# Lipocalin-like domain-containing protein from Tenacibaculum: questions about a minibinder

Target, Lipocalin-like domain-containing protein: MKKLKTLGVLLICLIVNISCSDNDSNVELSDKQNLTKKTWTFDKFKFLDSSNNNGKYTSEDFQNKVNTLYNSLTMEFNDSGKGTLKSNSSQLIKNFTWKLTDNKLEMTLPNPNEATDDVVTYNITINNSQLALTMTEELVIFINGDELNVRGLQYYK

Starting minibinder, the first current lead: MYKVIGLSAYNPVLVVQFIEDVNAAKTEEELEEVFERYRRVFLRLGGSEKEFEEIKKTVLAERN

A model of the two together, with the target as the first chain:
Amino acid sequence: MKKLKTLGVLLICLIVNISCSDNDSNVELSDKQNLTKKTWTFDKFKFLDSSNNNGKYTSEDFQNKVNTLYNSLTMEFNDSGKGTLKSNSSQLIKNFTWKLTDNKLEMTLPNPNEATDDVVTYNITINNSQLALTMTEELVIFINGDELNVRGLQYYK
Amino acid sequence: MYKVIGLSAYNPVLVVQFIEDVNAAKTEEELEEVFERYRRVFLRLGGSEKEFEEIKKTVLAERN
Repeated sequence: MKKLKTLGVLLICLIVNISCSDNDSNVELSDKQNLTKKTWTFDKFKFLDSSNNNGKYTSEDFQNKVNTLYNSLTMEFNDSGKGTLKSNSSQLIKNFTWKLTDNKLEMTLPNPNEATDDVVTYNITINNSQLALTMTEELVIFINGDELNVRGLQYYK
Repeated sequence: MYKVIGLSAYNPVLVVQFIEDVNAAKTEEELEEVFERYRRVFLRLGGSEKEFEEIKKTVLAERN
């Protein structure tokens, strides 16, 4: 009986294929390199908590509201430590500076009167196709005229 | 538990909300309530009266 030794051959082929597919050495980009190589477009918001909701609104209510507000928002991060926020829905363009230390992103917007700079801090997780910003401060939003504080994850693609 | 912050006059999310609520207001009374609500929040979050008035003027000029 001529028997196919397919299992053993498949294992060897898999090992060889792994070696062959490493022709360029896996180039892992740093978080800074991933951050600066593309324009990031808002994808979705995931609710984490609210300090003043008191059970009135669901996580879906918060997610729907923030998704609407962030719709079409983009961010660009330049190697120089500068960046640009753009919102096509509100026609706003805002410049900022940024600093990345490990997984902590600090974004600073200059105040034209120099009374205070606005600093927003995120914890980031990033690869070549997704940027996730975990908020460390709450955002003020309004749902049905109610003033609410919300924290969550902002996803960009 | 978390500190509430905005990017003051430069927070695009607060400005988008302001534009939406200005456009949704149907009476002068509703519009004035929107202006006062956002003015109060804007000042509390570190904005200046002058910055709010400039944003308000811009939003009114774009209103349809």

Nothing here has been tested at the bench: the structures, and every effect on binding, are a model's predictions.

## Q17L and R37K

Will the target be bound less tightly after the replacements Q17L and R37K?

Prediction: Yes, much less tightly. In the current lead, the binder's Q17, in helix 1, packs against the target's L69 and I141, and its side chain hydrogen-bonds to the backbone of V140 and F142. The binder's R37, in helix 2, lies against the target's F142. The mutant has no reliably predicted placement, so its new contacts cannot be read. Leucine can fill space but cannot form side-chain hydrogen bonds, which may be part of the loss. R37K changes at the same time, so the blame cannot be divided. The lead is unchanged.

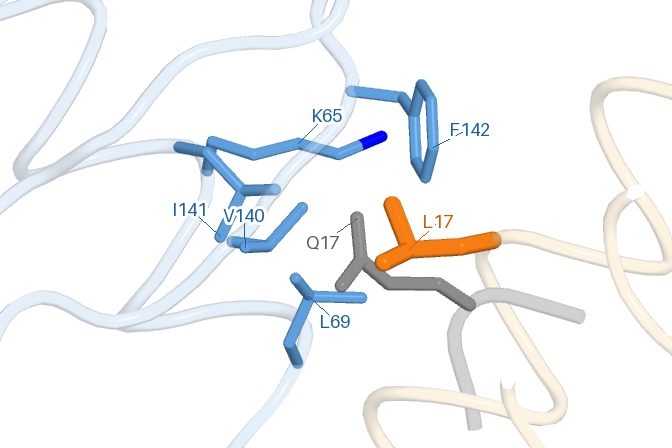
Close-up of Q17L, with the old side chain in gray, the new one in orange and the target's K65, L69, V140, I141 and F142 in blue. Each close-up shows one of several predicted models, with close polar atoms joined by dashes; the text goes by what most predictions agree on, which may be fewer bonds.

## Q17N and I19V

Tag the mutant carrying Q17N and I19V: better, worse or tie?

Prediction: Worse. Both positions are in helix 1. Q17 has the packing and backbone hydrogen bonds just described, while the binder's I19 packs on the target's S90. Again the model finds no dependable pose for the mutant. Asparagine keeps the polar amide but is shorter than glutamine, so it may not reach the same partners. Valine is also smaller than isoleucine, and the pair cannot be separated. The lead stays as it is.

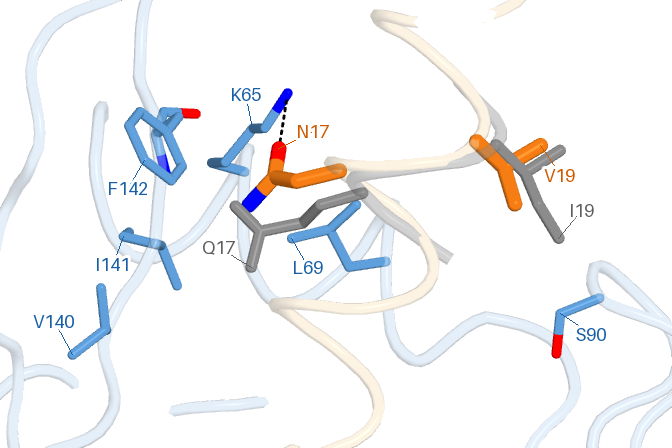
Close-up of Q17N and I19V, with the target's K65, L69, S90, V140, I141 and F142 drawn.

## I5E and Q17E

How would you characterise the impact of I5E and Q17E on the bound state?

Prediction: The bound state is strongly destabilised. The binder's I5, in the loop before helix 1, packs on the target's V120 and E137 and pairs backbone to backbone with E138. Q17 makes its usual helix 1 contacts. With both replaced by glutamate, the predicted placement is too uncertain to interpret. A likely factor is charge: E5 would bring a negative group towards the target's acidic E137 and E138. E17 may contribute as well, and nothing here isolates either one. Neither replacement is kept.

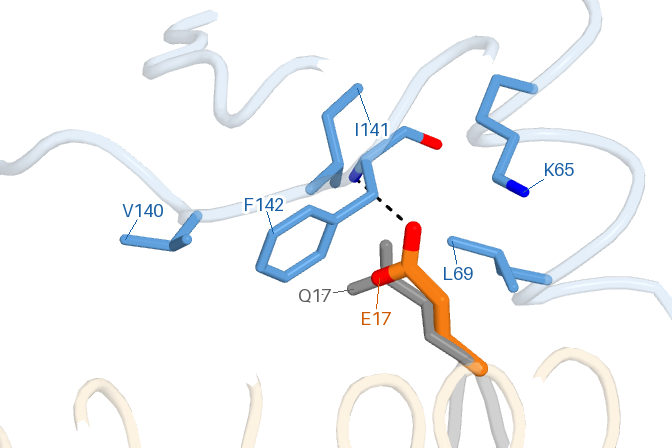
Close-up of Q17E, with the target's K65, L69, V140, I141 and F142 drawn.

## R44Q

Does the R44Q mutant retain less affinity for the target than the current lead?

Prediction: Yes, it retains far less. The binder's R44, in helix 2, forms a salt bridge with the target's E147. Glutamine is polar but uncharged, so it cannot replace that ionic pairing, and this probably explains at least some of the loss. The mutant's pose is not predicted with confidence, so what Q44 touches is unknown. As the only replacement, R44Q carries the whole predicted effect. R44 stays in the lead.

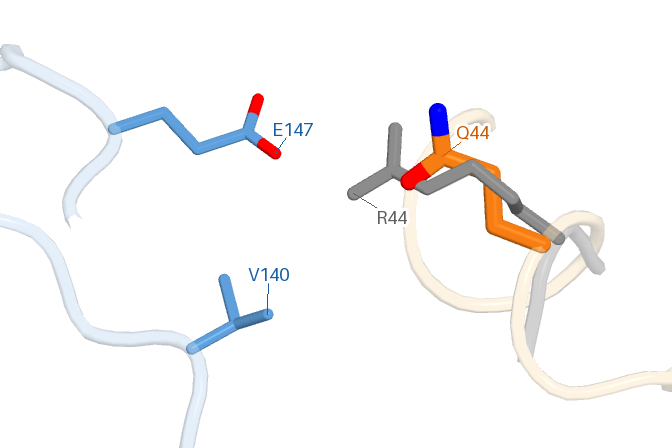
Close-up of R44Q, with the target's V140 and E147 drawn.

## I5R and L7W

Judge the mutant with I5R and L7W: does binding to the target drop?

Prediction: No, it holds about steady. In the lead, I5 packs on the target's V120 and E137 and pairs through its backbone with E138, while the binder's L7, at the start of helix 1, packs on D118. In the mutant, neither R5 nor W7 keeps a lasting contact with the target, and the neighbouring S8 loses its backbone hydrogen bond to D118. These contacts suggest a loss, so they do not explain the near-tie. With no predicted gain, the lead remains the same.

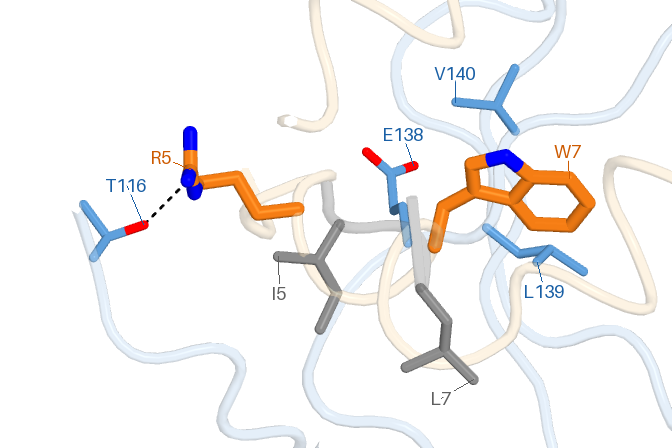
Close-up of L7W and I5R, the old binder laid onto the new pose, with the target's T116, E138, L139 and V140 drawn.

## V13I and Q17W

Will the target be bound less tightly after V13I and Q17W?

Prediction: Yes, much less tightly. Both residues are in helix 1. The binder's V13 packs on the target's L69, Y70 and L139, next to the area where Q17 packs and hydrogen-bonds. The mutant has no trustworthy predicted pose. Tryptophan is far bulkier than glutamine and may not fit where Q17 sits. V13I adds bulk too, though less, and its share is unknown. The lead keeps V13 and Q17.

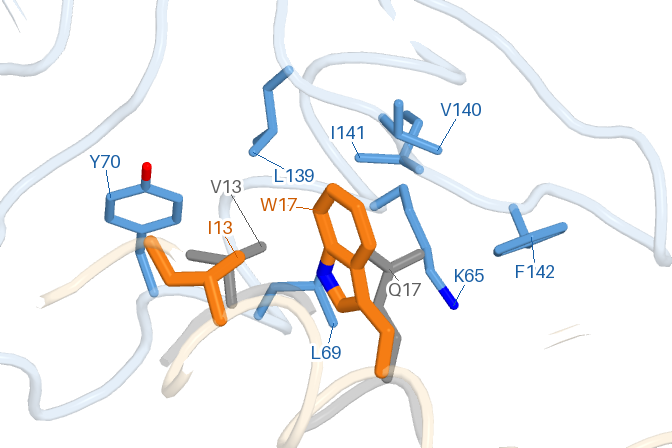
Close-up of Q17W and V13I, the mutant laid onto the earlier design's pose, with the target's K65, L69, Y70, L139, V140, I141 and F142 drawn.

## Y2R and V16A

Tag the mutant carrying Y2R and V16A: better, worse or tie?

Prediction: Better. The binder's Y2, in the first loop, packs on the target's D49, E138 and R151 and hydrogen-bonds to R151. R2 shows no steady contact in this model. In helix 1, V16 packs on the target's L69, whereas A16 packs on S89 and S90. Nearby, V15 gains packing on S90 and Q17 on K65, and the binder's E51 now meets N113. The smaller alanine may let the helix settle differently, but the gain belongs to the pair. R2 and A16 both enter the current lead.

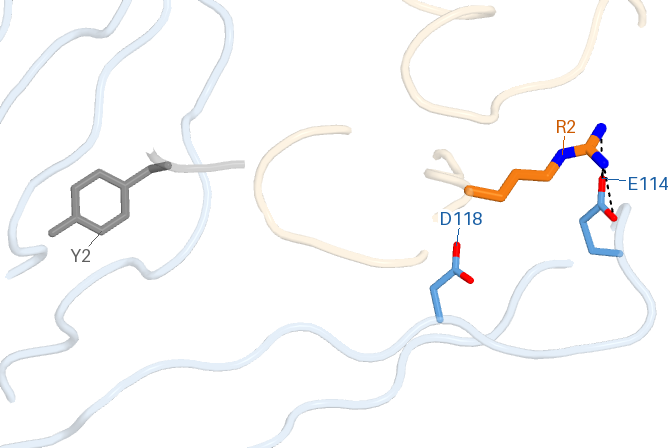
Close-up of Y2R, the old binder laid onto the new pose, with the target's E114 and D118 drawn.

## I19K

How would you characterise the impact of I19K on the bound state?

Prediction: The bound state is destabilised. The binder's I19, in helix 1, packs on the target's S90. K19 makes only slight contact with S89 and S90. P12 gains packing on the target's L92, but E51 loses N113. Lysine swaps a greasy side chain for a charged one, and here it finds no firm partner, which may be why it falls short. The lead keeps I19.

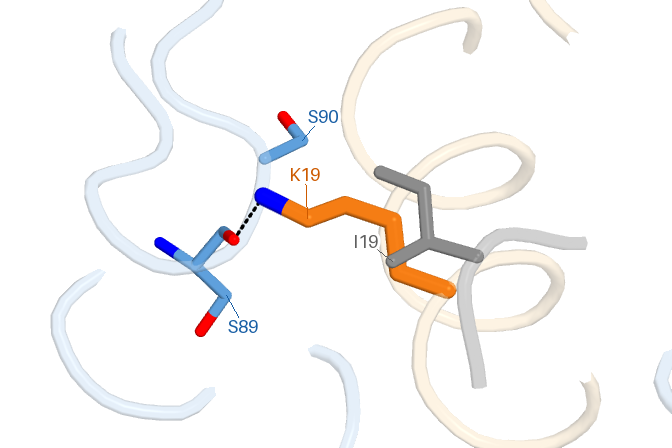
Close-up of I19K, with the target's S89 and S90 drawn.

## E20Q and R37F

Does the mutant with E20Q and R37F retain less affinity for the target than the current lead?

Prediction: Yes, it retains far less. The binder's E20, in helix 1, has a salt bridge with the target's K65; Q20 keeps only a hydrogen bond to it. In helix 2, F37 still packs on the target's F142, as R37 does. P12 gains K94 and Q17 gains F142, but Q17 loses K65 and E51 loses N113. Losing the charge pairing at K65 may matter, yet R37F could also be responsible. Both replacements are dropped.

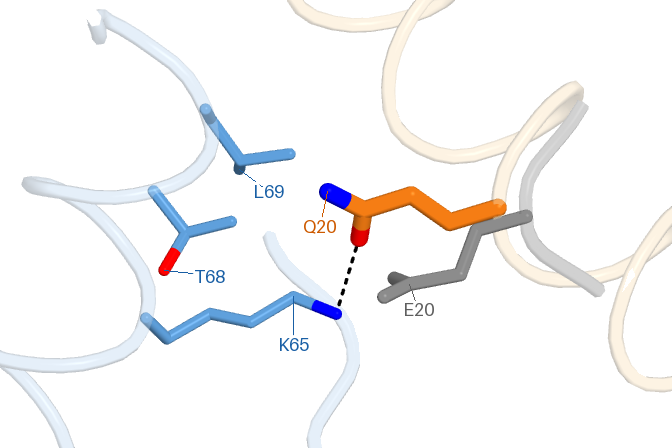
Close-up of E20Q, with the target's K65, T68 and L69 drawn.

## V4A

Judge the V4A mutant: does binding to the target drop?

Prediction: Yes, it drops. The binder's V4 is in the first loop. In this lead it has no steady target contact, and A4 has none either. The whole pose shifts, and P12 gains packing on the target's K94. The contacts do not explain the predicted loss. V4 stays.

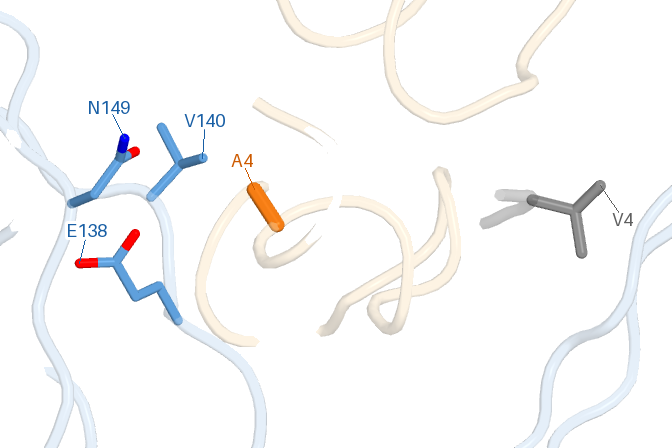
Close-up of V4A, the old binder laid onto the new pose, with the target's E138, V140 and N149 drawn.

## N11L

Will the target be bound less tightly after N11L?

Prediction: No, more tightly. The binder's N11, in helix 1, has no steady partner, while L11 packs on the target's L92. This puts one hydrophobic side chain against another, a plausible source of the gain. Elsewhere, V4 now packs on V140, and S8 hydrogen-bonds through its side chain to D118 and to the backbone of P110. In exchange, A16 loses S90, Q17 loses K65 and E51 loses N113. As the only replacement, N11L earns the predicted improvement and joins R2 and A16 in the current lead.

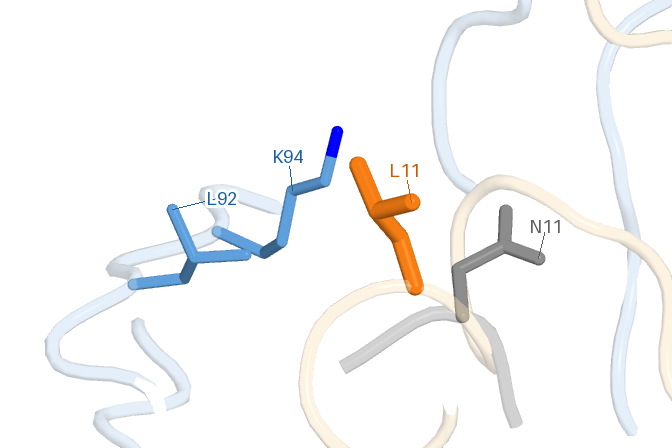
Close-up of N11L, with the target's L92 and K94 drawn.

## L11W and I19S

Tag the mutant carrying L11W and I19S: better, worse or tie?

Prediction: Worse. In helix 1, W11 packs on the target's K94 as well as L92, so it touches more than L11 does. I19 only grazes S89 and S90 in this lead, and S19 has no steady contact at all. The binder's P12 loses its backbone hydrogen bond to S90, and A16 loses its packing on S89. The larger tryptophan may disturb these neighbours, though I19S may contribute. L11 and I19 are retained.

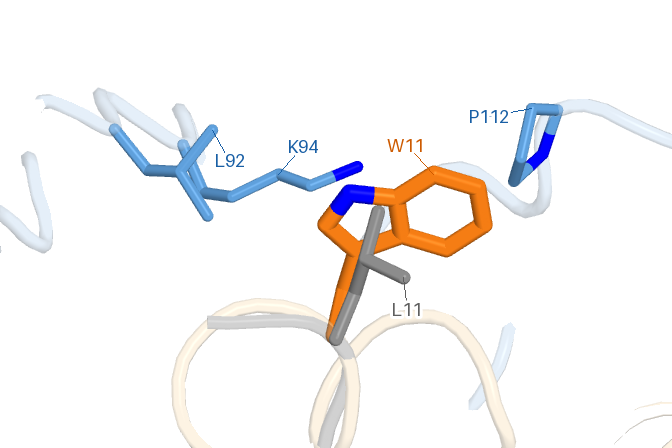
Close-up of L11W, with the target's L92, K94 and P112 drawn.

## R2H and A16L

How would you characterise the impact of R2H and A16L on the bound state?

Prediction: The bound state is strongly destabilised. In the current lead, the binder's R2 now forms a salt bridge with the target's D49 and packs on E137, E138 and R151, despite the like charge of R151. H2 has no steady contact. L16 packs on L69, where A16 packs on S89. V4, A9 and L11 lose their packing on V140, L109 and L92 respectively. Histidine usually carries much less positive charge than arginine, so it may suit this acidic patch less well. The two effects remain entangled, and R2 and A16 stay.

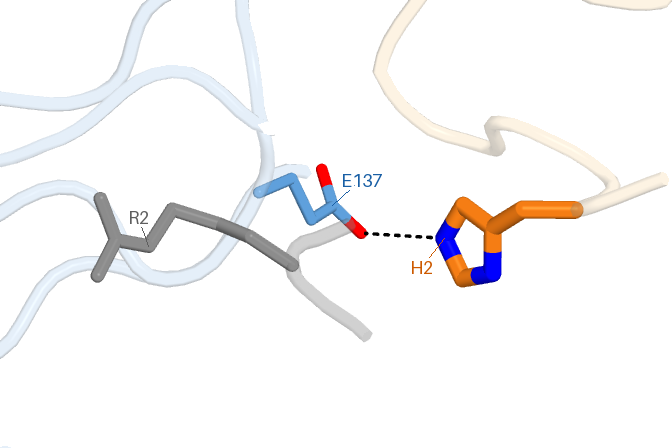
Close-up of R2H, the old binder laid onto the new pose, with the target's E137 drawn.

## Q17K

Does the Q17K mutant retain less affinity for the target than the current lead?

Prediction: Yes, it retains far less. Q17 still packs on the target's L69 and I141 and hydrogen-bonds to the backbone of V140 and F142. No dependable pose emerges with K17. Lysine is longer and positively charged, and the target's own K65 is close by, so repulsion may contribute. With nothing else changed, the predicted loss comes from this one replacement. Q17 is kept.

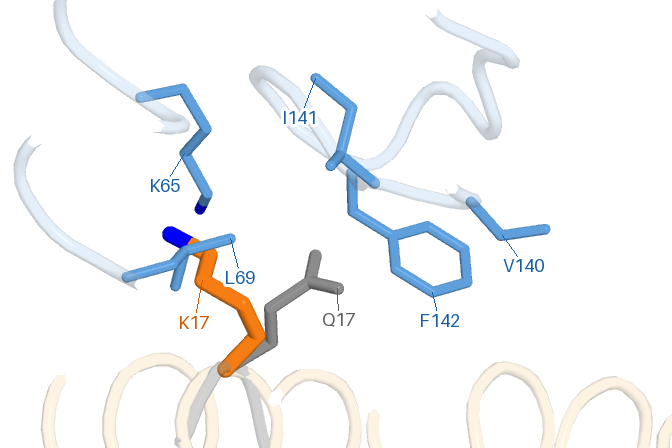
Close-up of Q17K, the mutant laid onto the earlier design's pose, with the target's K65, L69, V140, I141 and F142 drawn.

## Q17I and E20I

Judge the mutant with Q17I and E20I: does binding to the target drop?

Prediction: Yes, it drops sharply. These two helix 1 residues supply polar contacts in the lead: Q17 to the backbone of the target's V140 and F142, and E20 to K65 through a salt bridge. Isoleucine can offer neither kind of side-chain interaction, which probably hurts. The mutant's placement is uncertain, and the two losses cannot be weighed separately. The lead does not change.

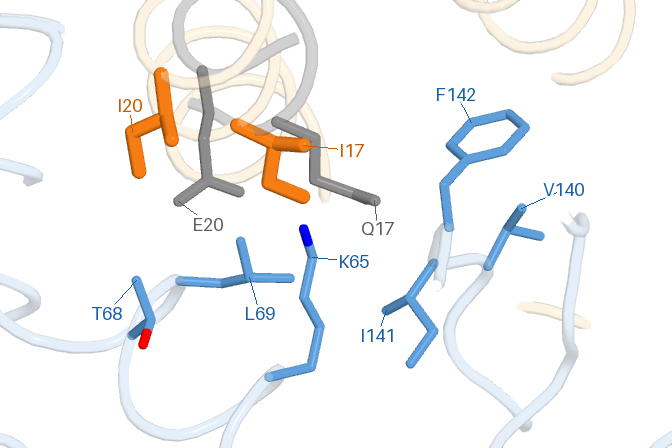
Close-up of Q17I and E20I, with the target's K65, T68, L69, V140, I141 and F142 drawn.

## I19K and K26S

Will the target be bound less tightly after I19K and K26S?

Prediction: No, more tightly. I19 merely brushes the target's S89 and S90. In this mutant, K19 packs on S90 and its side chain hydrogen-bonds to the S90 backbone. Position 26, in the loop after helix 1, has no steady target contact before or after. Q17 also regains packing on K65. The new polar contact at S90 is a plausible contributor, but K26S comes with it, so the credit is shared. K19 and S26 enter the current lead.

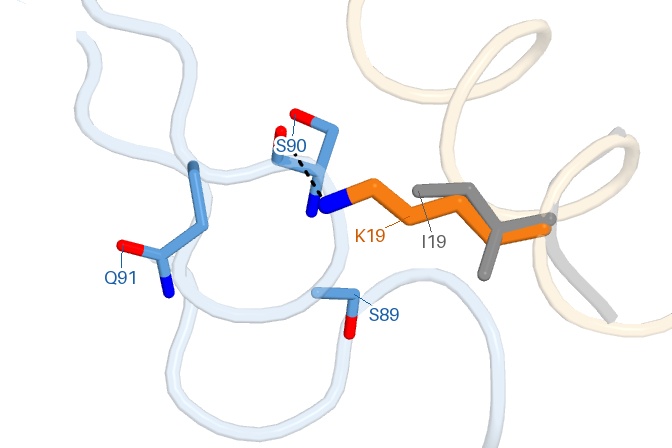
Close-up of I19K, with the target's S89, S90 and Q91 drawn.

## Q17Y and Y38E

Tag the mutant carrying Q17Y and Y38E: better, worse or tie?

Prediction: Worse, by a wide margin. Q17 packs on the target's K65, L69 and I141 and hydrogen-bonds to the backbone of V140 and F142. In helix 2, the binder's Y38 packs on F142. The mutant's pose cannot be trusted. Tyrosine is larger than glutamine, and glutamate puts a charge where an aromatic ring met F142; either could be harmful. Q17 and Y38 both stay.

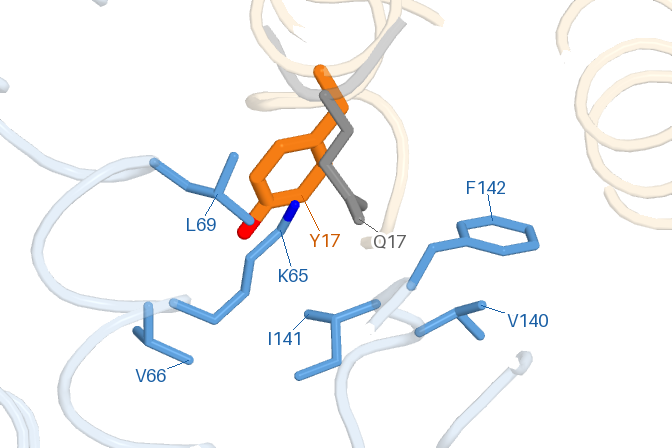
Close-up of Q17Y, the mutant laid onto the earlier design's pose, with the target's K65, V66, L69, V140, I141 and F142 drawn.

## I5N and R37Q

How would you characterise the impact of I5N and R37Q on the bound state?

Prediction: The bound state is strongly destabilised. I5 packs on the target's V120, E137, E138 and L139 and pairs backbone to backbone with E138; N5 has no steady contact. Q37 still packs on F142 and adds a side-chain hydrogen bond to the G145 backbone. S8 gains L109 and V41 gains E147, while R2 loses R151, V4 loses V140 and K19 loses S90. Losing the I5 anchor may weigh most, but the earlier near-tie with I5R shows that a polar residue here is not always costly. Neither replacement is carried forward.

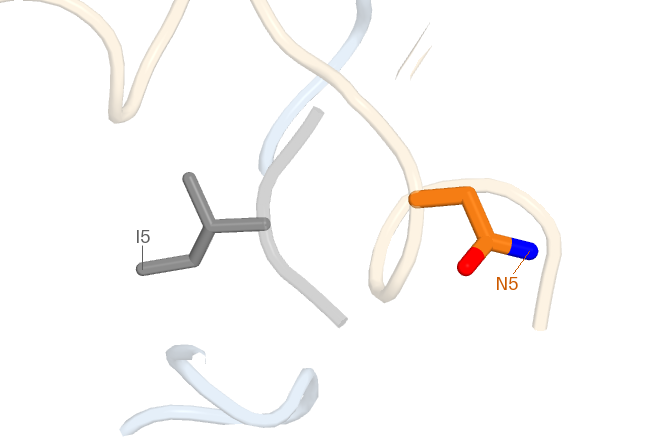
Close-up of I5N, the old binder laid onto the new pose, with no target residue close enough to be drawn.

## The best design

Which design leads at the end?

Prediction: The mutant carrying Y2R, V16A, N11L, I19K and K26S, which is expected to bind far better than the starting design.

Final minibinder: MRKVIGLSAYLPVLVAQFKEDVNAASTEEELEEVFERYRRVFLRLGGSEKEFEEIKKTVLAERN

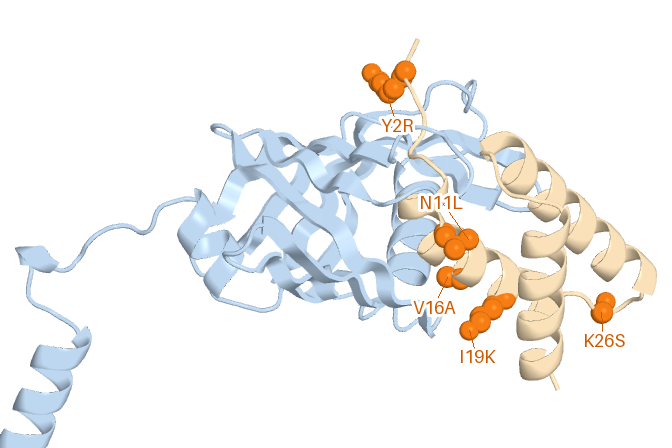
The whole final complex, with the target in pale blue, the binder in pale orange and the side chains that differ from the start as orange spheres.

## What does this target want from a binder?

The predictions favor a first helix that mixes hydrophobic packing with well-placed polar groups. Q17 is the clearest case. Every replacement tried there is predicted to lose, whether shorter, greasy, charged or bulky. Only Q17K is tested alone, but the pattern favors glutamine, which both packs on the target's L69 and I141 and hydrogen-bonds to the backbone of V140 and F142.

Near the target's L92, a medium-sized hydrophobic side chain is favored: N11L helps by itself, while the larger L11W loses alongside I19S. At position 16, small alanine looks suitable next to S89, though it is only ever changed together with position 2. There, arginine can pair with D49, and histidine looks like a poor substitute.

Charge matters at the edges. R44 opposite E147 should be kept, since R44Q alone is predicted to be very costly. E20 opposite K65 also looks valuable, although both of its replacements come with a second change. Position 19 depends on context: lysine loses in one background, then appears in a better design once L11 is present and K26S is added.

In the first loop, V4 is worth keeping even though its contacts do not explain why. I5 is best treated with caution, because its glutamate and asparagine mutants fall badly while its arginine mutant roughly ties, each with a partner change. In helix 2, R37, Y38 and V41 all pack on F142. Changes at R37 and Y38 appear only in losing pairs, so keeping them is prudent rather than proven.